Biochemist: The target is the bacterial ribonuclease VapC.

Target sequence: MTVGGYLLDTNIVSELRRKRPEPKLLQWFEAVDDDQLYLSVLTTGEIRRGISRVKDPEKQKELSDWLEITLLPWLGSHLLSVDRHVADVWGNLCGIADRPLPTIDSLLAATAMAHHLALVTRNTSDFQFPELPIINPWDSNLR

Starting minibinder: EEDETDEEREEEKEELRRKIRLAFVKLIAAAFSFFTNFDDDDEYFNRFMRELNESLDEYNDLRREYAERFA

Predicted starting complex, target first:
């Protein structure tokens, strides 16, 4: 089973911010080329939410400009949208589930499935879907 | 014997690729460090912007070096 790359969930990003991130996570990133890494628009949406909470208008503008002029163009095609194809996959995923799924997590799963990516997350139990490869760098040896 | 061997060149290439991967991780961490809790403190803001720009510059510099040496 071959995947076309890796979609990072939000908690991976949170761990990367720590002063001393988990060594297994860093080891995993050392083994994976940056051109195989993808992010969801839902993750950059979290950045926008943080910017919207900034009270100082000049700081808010500087962060907004950085997001729009620097980060989004830098990500390019590695920033994946929730488009009609992802929405169709998501709708099916939710329809066959035997319980309501958390919305953000299920959209991330659907994005990975639609693009044939593995989802990289610490919370493997939250993403137990038959057609979704899951990588938990905390518990995995690379292959 | 003054010339770089094929093996030494491949080792340098892989080492530079490792630096690029780590710089990418550092840039991602800097780019998304903000989303959990932003403190509107000037010191935090200035450090955040500095880390972000330095991480971007480091990544871009390493990619440029890679293209120039190993394209």
């Amino acid at each position: 089973m071959t995947v076309g790359g890796y979609l990072l969930d939000t908690n991976i990003v949170s761990e990367l911010r720590r002063k001393r991130p988990e060594p297994k996570l860093l080891q995993w990133f050392e083994a994976v080329d940056d051109d195989q890494l993808y992010l969801s628009v839902l993750t950059t949406g979290e950045i926008r939410r943080g910017i919207s909470r900034v009270k100082d208008p000049e700081k808010q503008k500087e962060l907004s400009d950085w997001l729009e002029i620097t980060l989004l163009p830098w990500l390019g095609s590695h920033l994946l949208s929730v488009d009609r194809h992802v929405a169709d996959v998501w709708g099916n995923l939710c329809g066959i589930a035997d319980r309501p799924l958390p919305t953000i997590d299920s959209l991330l799963a659907a994005t990975a499935m639609a693009h044939h990516l593995a989802l990289v997350t610490r919370n493997t139990s939250d993403f137990q879907f038959p057609e979704l490869p899951i990588i938990n760098p905390w518990d995995s040896n690379l292959r | 014997e003054e010339d770089e061997t094929d093996e030494e060149r491949e080792e340098e290439k892989e080492e530079l690729r490792r630096k690029i991967r780590l710089a990418f991780v550092k840039l991602i961490a800097a780019a998304f460090s903000f989303f959990t809790n932003f403190d509107d403190d000037d010191e935090y803001f200035n450090r955040f912007m500095r880390e972000l720009n330095e991480s971007l510059d480091e990544y871009n510099d390493l990619r440029r070096e890679y293209a120039e040496r190993f394209a």

Structural biologist: All structures and binding effects here are predictions, so experiments might show something different.

Biochemist: What does L27V do in the binder's first helix?

Structural biologist: It is predicted to improve binding and is carried forward. Valine rests against target W74 as leucine does, while binder F24 gains contact with target H78. The shorter side chain may let its neighbor settle closer.

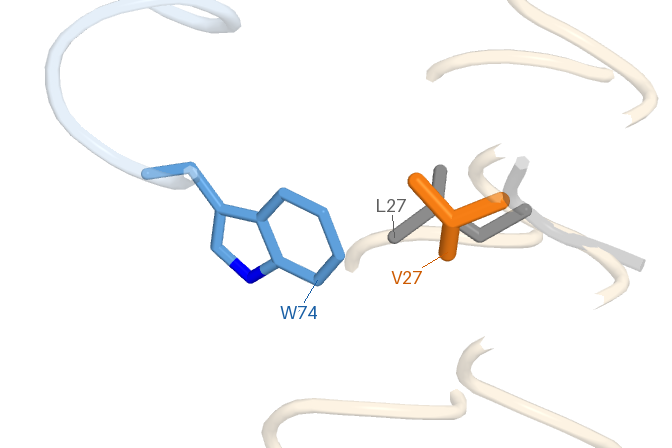
L27V beside target W74, with the old side chain gray, the new one orange and target residues blue. Here and below, any dashes link polar atoms that lie close in one sampled model; only those that persist from model to model count as bonds in the text.

Biochemist: What about A29G, in the same helix?

Structural biologist: It is predicted to be harmless but no better, so alanine stays. Alanine's methyl group meets target L16, whereas glycine only grazes L16 and R17. That small contact seems dispensable.

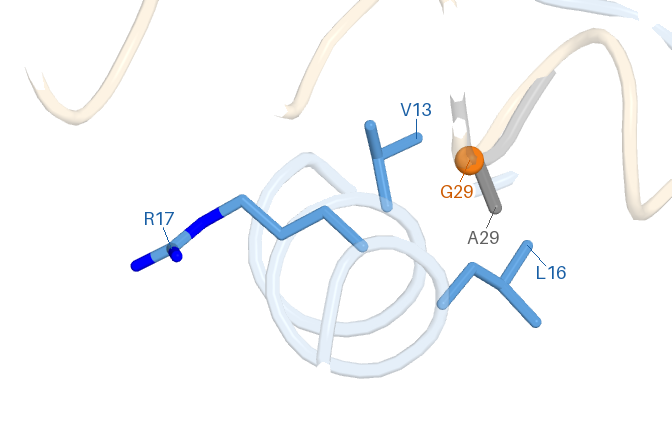
A29G with target V13, L16 and R17.

Biochemist: And F24N, V27I and F35L together?

Structural biologist: They are predicted to impair binding severely. Binder F24 spans target D34, L37, W74 and H78, but asparagine retains only W74. Position 27 still meets target W74, while position 35 trades target W66 for G50 and I51. Replacing a broad ring with a small polar group is a plausible cause, though it isn't isolated.

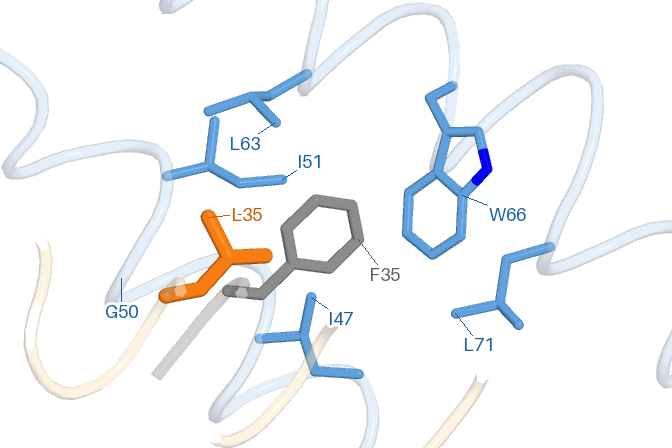
F35L among target I47, G50, I51, L63 and W66.

Biochemist: How does the design with I28V, A31L and Y59R fare?

Structural biologist: That combination is predicted to be very harmful. Position 28 exchanges target W74 for L39, and leucine at 31 adds target I47. In the second helix, arginine replaces tyrosine's hydrogen bond to target D34 with a salt bridge. Elsewhere, binder R17 loses its salt bridge to target D33, so the new shapes may shift how the helices sit.

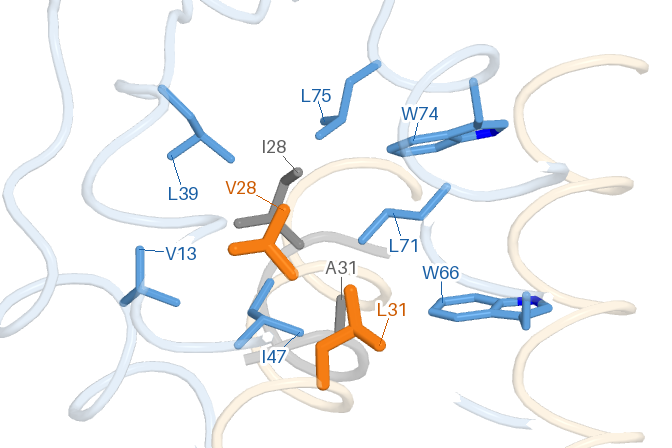
A31L and I28V with target V13, L39, I47, W66, L71 and W74.

Biochemist: What happens with I20L, R21Y and N60H?

Structural biologist: They are predicted to impair binding greatly, and the binder can no longer be placed reliably. Beforehand, binder I20 skims target D34, binder N60 hydrogen-bonds to target W74, and binder R21 engages target D33 and the E30 backbone. Tyrosine may suit that acidic patch poorly, but there are no dependable new contacts to judge by.

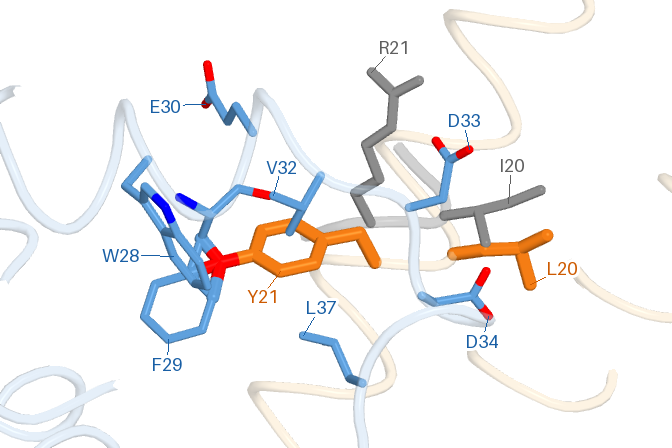
R21Y and I20L near target E30, V32, D33 and D34.

Biochemist: What about I20T, F24M, F34L and N37Y?

Structural biologist: Together they are predicted to be harmful. Position 24 loses target H78, and binder R17 loses its pairing with target D33, although leucine at 34 adds target I47 and I51. Positions 20 and 37 remain peripheral. Methionine may be a poor stand-in for a flat ring beside target W74.

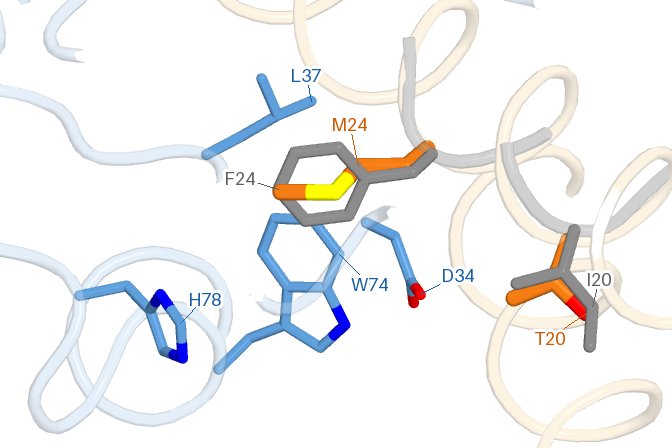
F24M and I20T with target D34, L37, W74 and H78.

Biochemist: And F32D alone?

Structural biologist: This substitution is predicted to be highly harmful. From the first helix, phenylalanine nestles among target V13, L39, T43 and I47. Aspartate keeps only V13 and hydrogen-bonds to target S14, which probably cannot repay the lost packing and the cost of putting a charge in greasy surroundings.

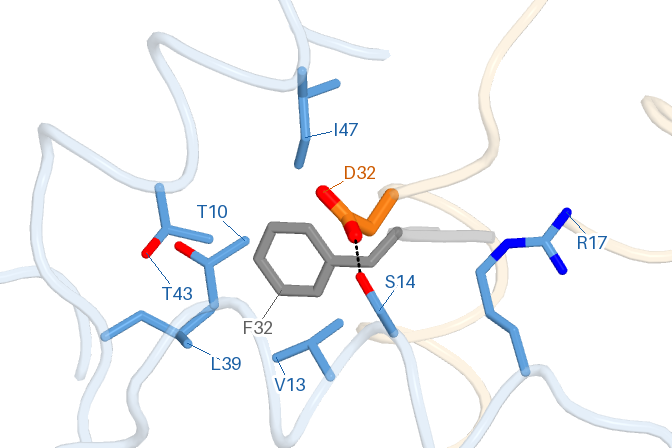
F32D among target V13, S14, L39, T43 and I47.

Biochemist: What does N60D do in the second helix?

Structural biologist: Predicted binding is essentially unchanged, so asparagine stays. Either side chain hydrogen-bonds to target W74, and the added charge brings no evident benefit.

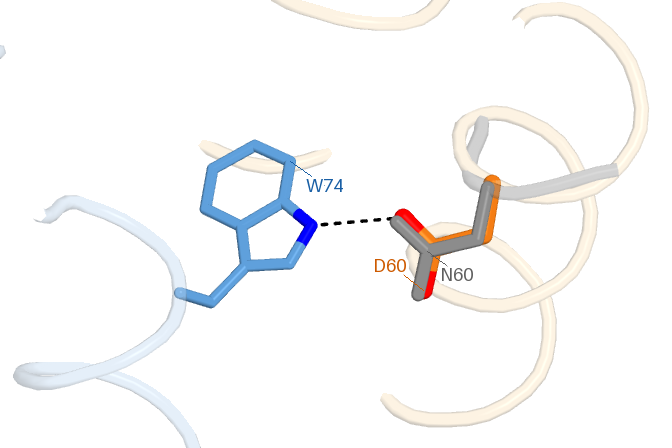
N60D beside target W74.

Biochemist: And N37Q, in the loop between the helices?

Structural biologist: It is predicted to be harmless, without displacing the best design so far. Neither amide makes lasting contact with the target. A new salt bridge between binder R18 and target E30 yields no net gain.

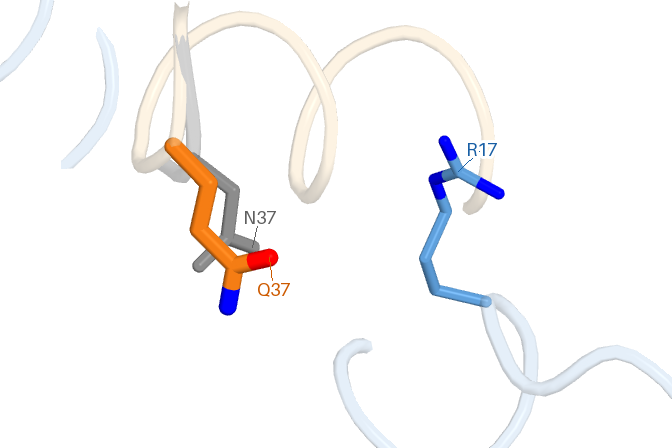
N37Q near target R17.

Biochemist: How about I28L, F35M and A71L?

Structural biologist: The set is predicted to be neutral and isn't kept. Position 28 loosens its hold on target V13 and leaves W74. Position 35 moves from target I47, L63 and W66 to T10 and E46, and the binder's last residue remains free. This suggests the ring at 35 is replaceable.

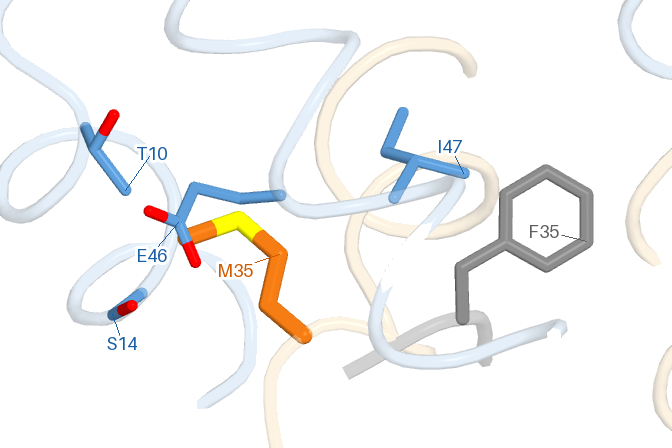
F35M with target T10, S14, E46 and I47, the old binder overlaid on the new pose.

Biochemist: What comes of R21D, F24G, I28A and F34Q?

Structural biologist: They are predicted to impair binding drastically, leaving no trustworthy bound arrangement. Aspartate replaces the arginine paired with target D33, inviting repulsion. The others remove hydrophobic bulk that meets target V13, L37, L63 and W74. Any of these could contribute.

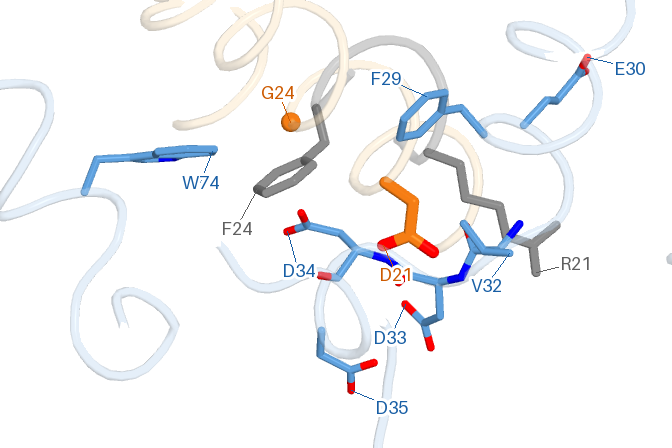
R21D and F24G with target E30, D33, D34 and W74.

Biochemist: And L22K, F24L and Y59F?

Structural biologist: These are predicted to be very harmful, and the binder's placement becomes uncertain. In the best design so far, binder L22 touches target E30, while binder F24 and Y59 both lie against target D34 and W74. Losing the ring at 24, or the tyrosine hydroxyl that bonds to D34, may undermine that cluster.

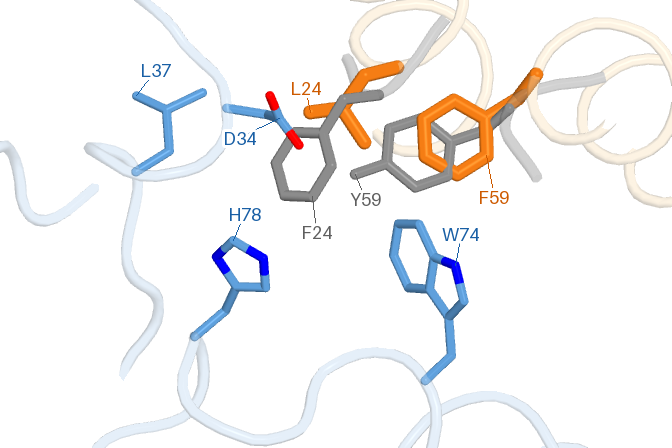
F24L and Y59F overlaid on the earlier design's pose, with target D34, L37, W74 and H78.

Biochemist: What does N37D do?

Structural biologist: It is predicted to make little difference and isn't adopted. Like asparagine, aspartate finds no stable target partner from this loop position.

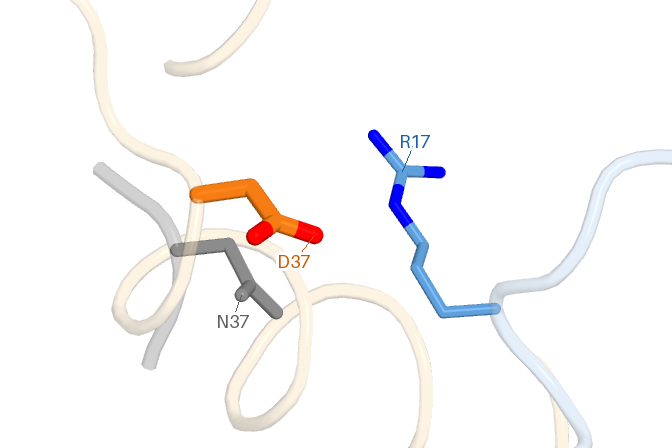
N37D near target R17.

Biochemist: What about V25A, A29G, F34M and F35A, all in the first helix?

Structural biologist: The group is predicted to be helpful, giving the best design so far. Methionine at 34 keeps target L63 and adds I47 and W66, which position 35 largely vacates. Alanine at 25 retains target L16 and F29, while glycine at 29 only brushes the surface. Binder F32 also gains target T10, S14 and E46. Smaller side chains may let the helix seat better, though no substitution can be singled out.

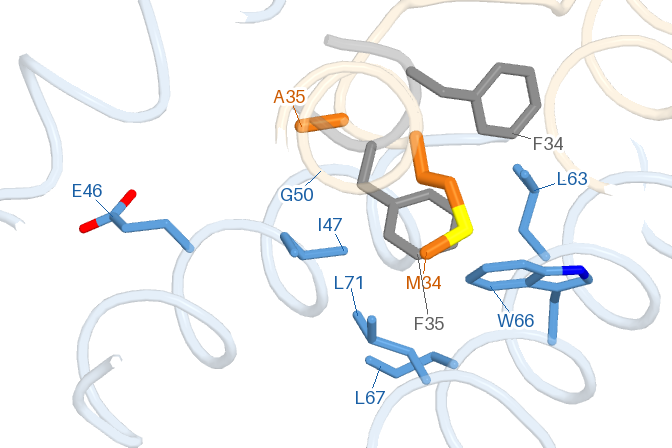
F34M and F35A with target E46, I47, G50, L63 and W66.

Biochemist: On that background, what do I28L, F32M and T36D do?

Structural biologist: They are predicted to improve binding, and all are carried forward. At loop position 36, a hydrogen bond to target R17 becomes a salt bridge. Methionine at 32 also reaches that arginine and keeps target V13, S14 and I47. Leucine at 28 retains target L16 and L39 but gives up V13 and W74. Charge pairing is an attractive explanation, but the substitutions arrive together.

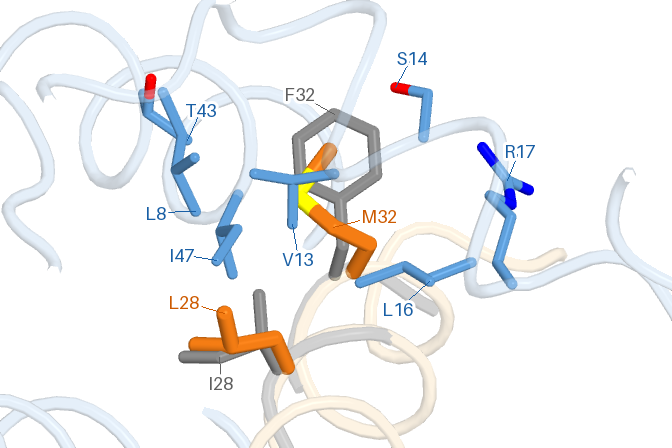
F32M and I28L among target V13, S14, L16, R17 and I47.

Biochemist: How do M32I, D40Q and F45W fare?

Structural biologist: They are predicted to impair binding. Positions 32 and 45 keep their partners, and loop position 40 loses only a glancing touch with target K59. Binder M49 leaves target W66, but the contacts don't clearly explain the decline.

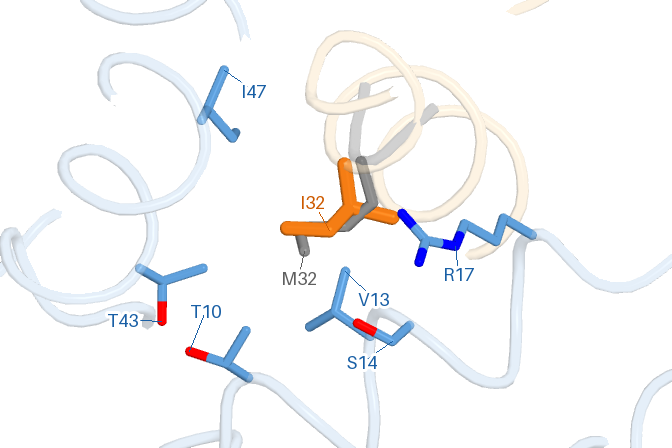
M32I with target V13, S14, R17 and I47.

Biochemist: And R21Q, M49L and L52M?

Structural biologist: These are predicted to be harmless, and the best design so far stands. Glutamine gives up the salt bridge to target D33 but hydrogen-bonds to the D34 backbone. Binder R17 picks up the backbone of target E30 and V32, perhaps compensating. In the second helix, position 49 loses target W66 while position 52 keeps it.

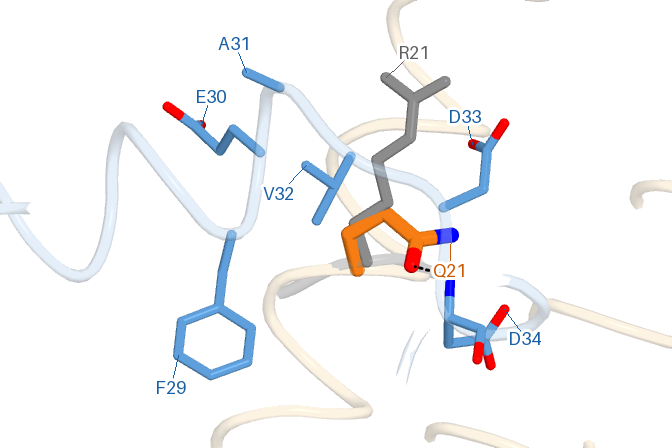
R21Q beside target E30, V32, D33 and D34.

Biochemist: What does A31Y do?

Structural biologist: It is predicted to be harmful. Alanine touches target L71 from the first helix. Tyrosine also reaches target L39 and I47, but binder L28 shifts from target L39 to F29. The ring may crowd an already well-filled space.

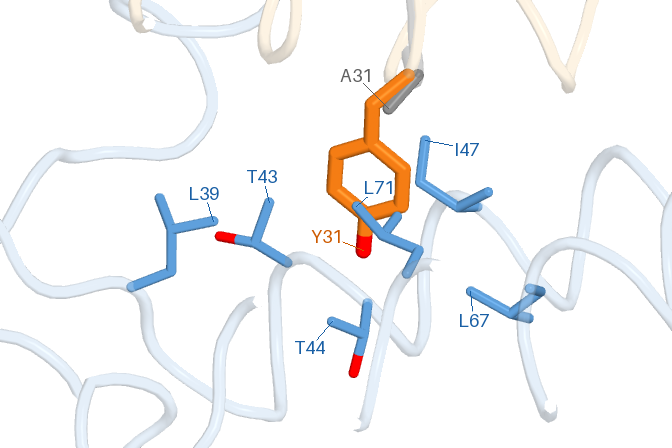
A31Y among target L39, I47 and L71.

Biochemist: Which design is best overall?

Structural biologist: The one combining V25A, L27V, I28L, A29G, F32M, F34M, F35A and T36D, which is predicted to bind far better than the start.

Its sequence is: EEDETDEEREEEKEELRRKIRLAFAKVLGAAMSMADNFDDDDEYFNRFMRELNESLDEYNDLRREYAERFA

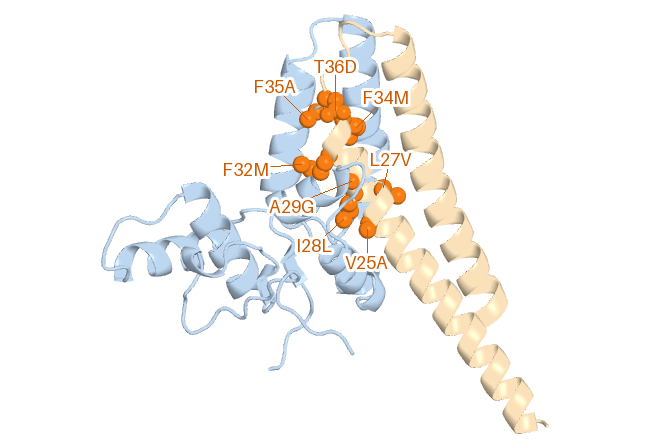
The final complex, with the target pale blue, the binder pale orange and side chains that differ from the start as orange spheres.

Biochemist: So what does this target want from a binder?

Structural biologist: The predictions favor a hydrophobic first helix with carefully distributed bulk. Binder F24 and V27 meet target W74, and binder L28 meets target L16 and L39. Flexible methionines at 32 and 34 reach target I47, alongside small residues at 25, 29, 31 and 35. From the second helix, F45, L52 and L56 cover target L63, W66 and W74.

Around that core, they favor complementary polar groups: arginine or glutamine at 21 near target D33, binder Y59 and R63 at target D34, and aspartates at 36 and 42 facing target R17 and K59, respectively. Position 37 tolerates similar polar residues.

They argue against aspartate at 32 and a bulky ring at 31. Keeping F24 also looks prudent, since every design replacing it is predicted to bind worse, though each carries other substitutions too.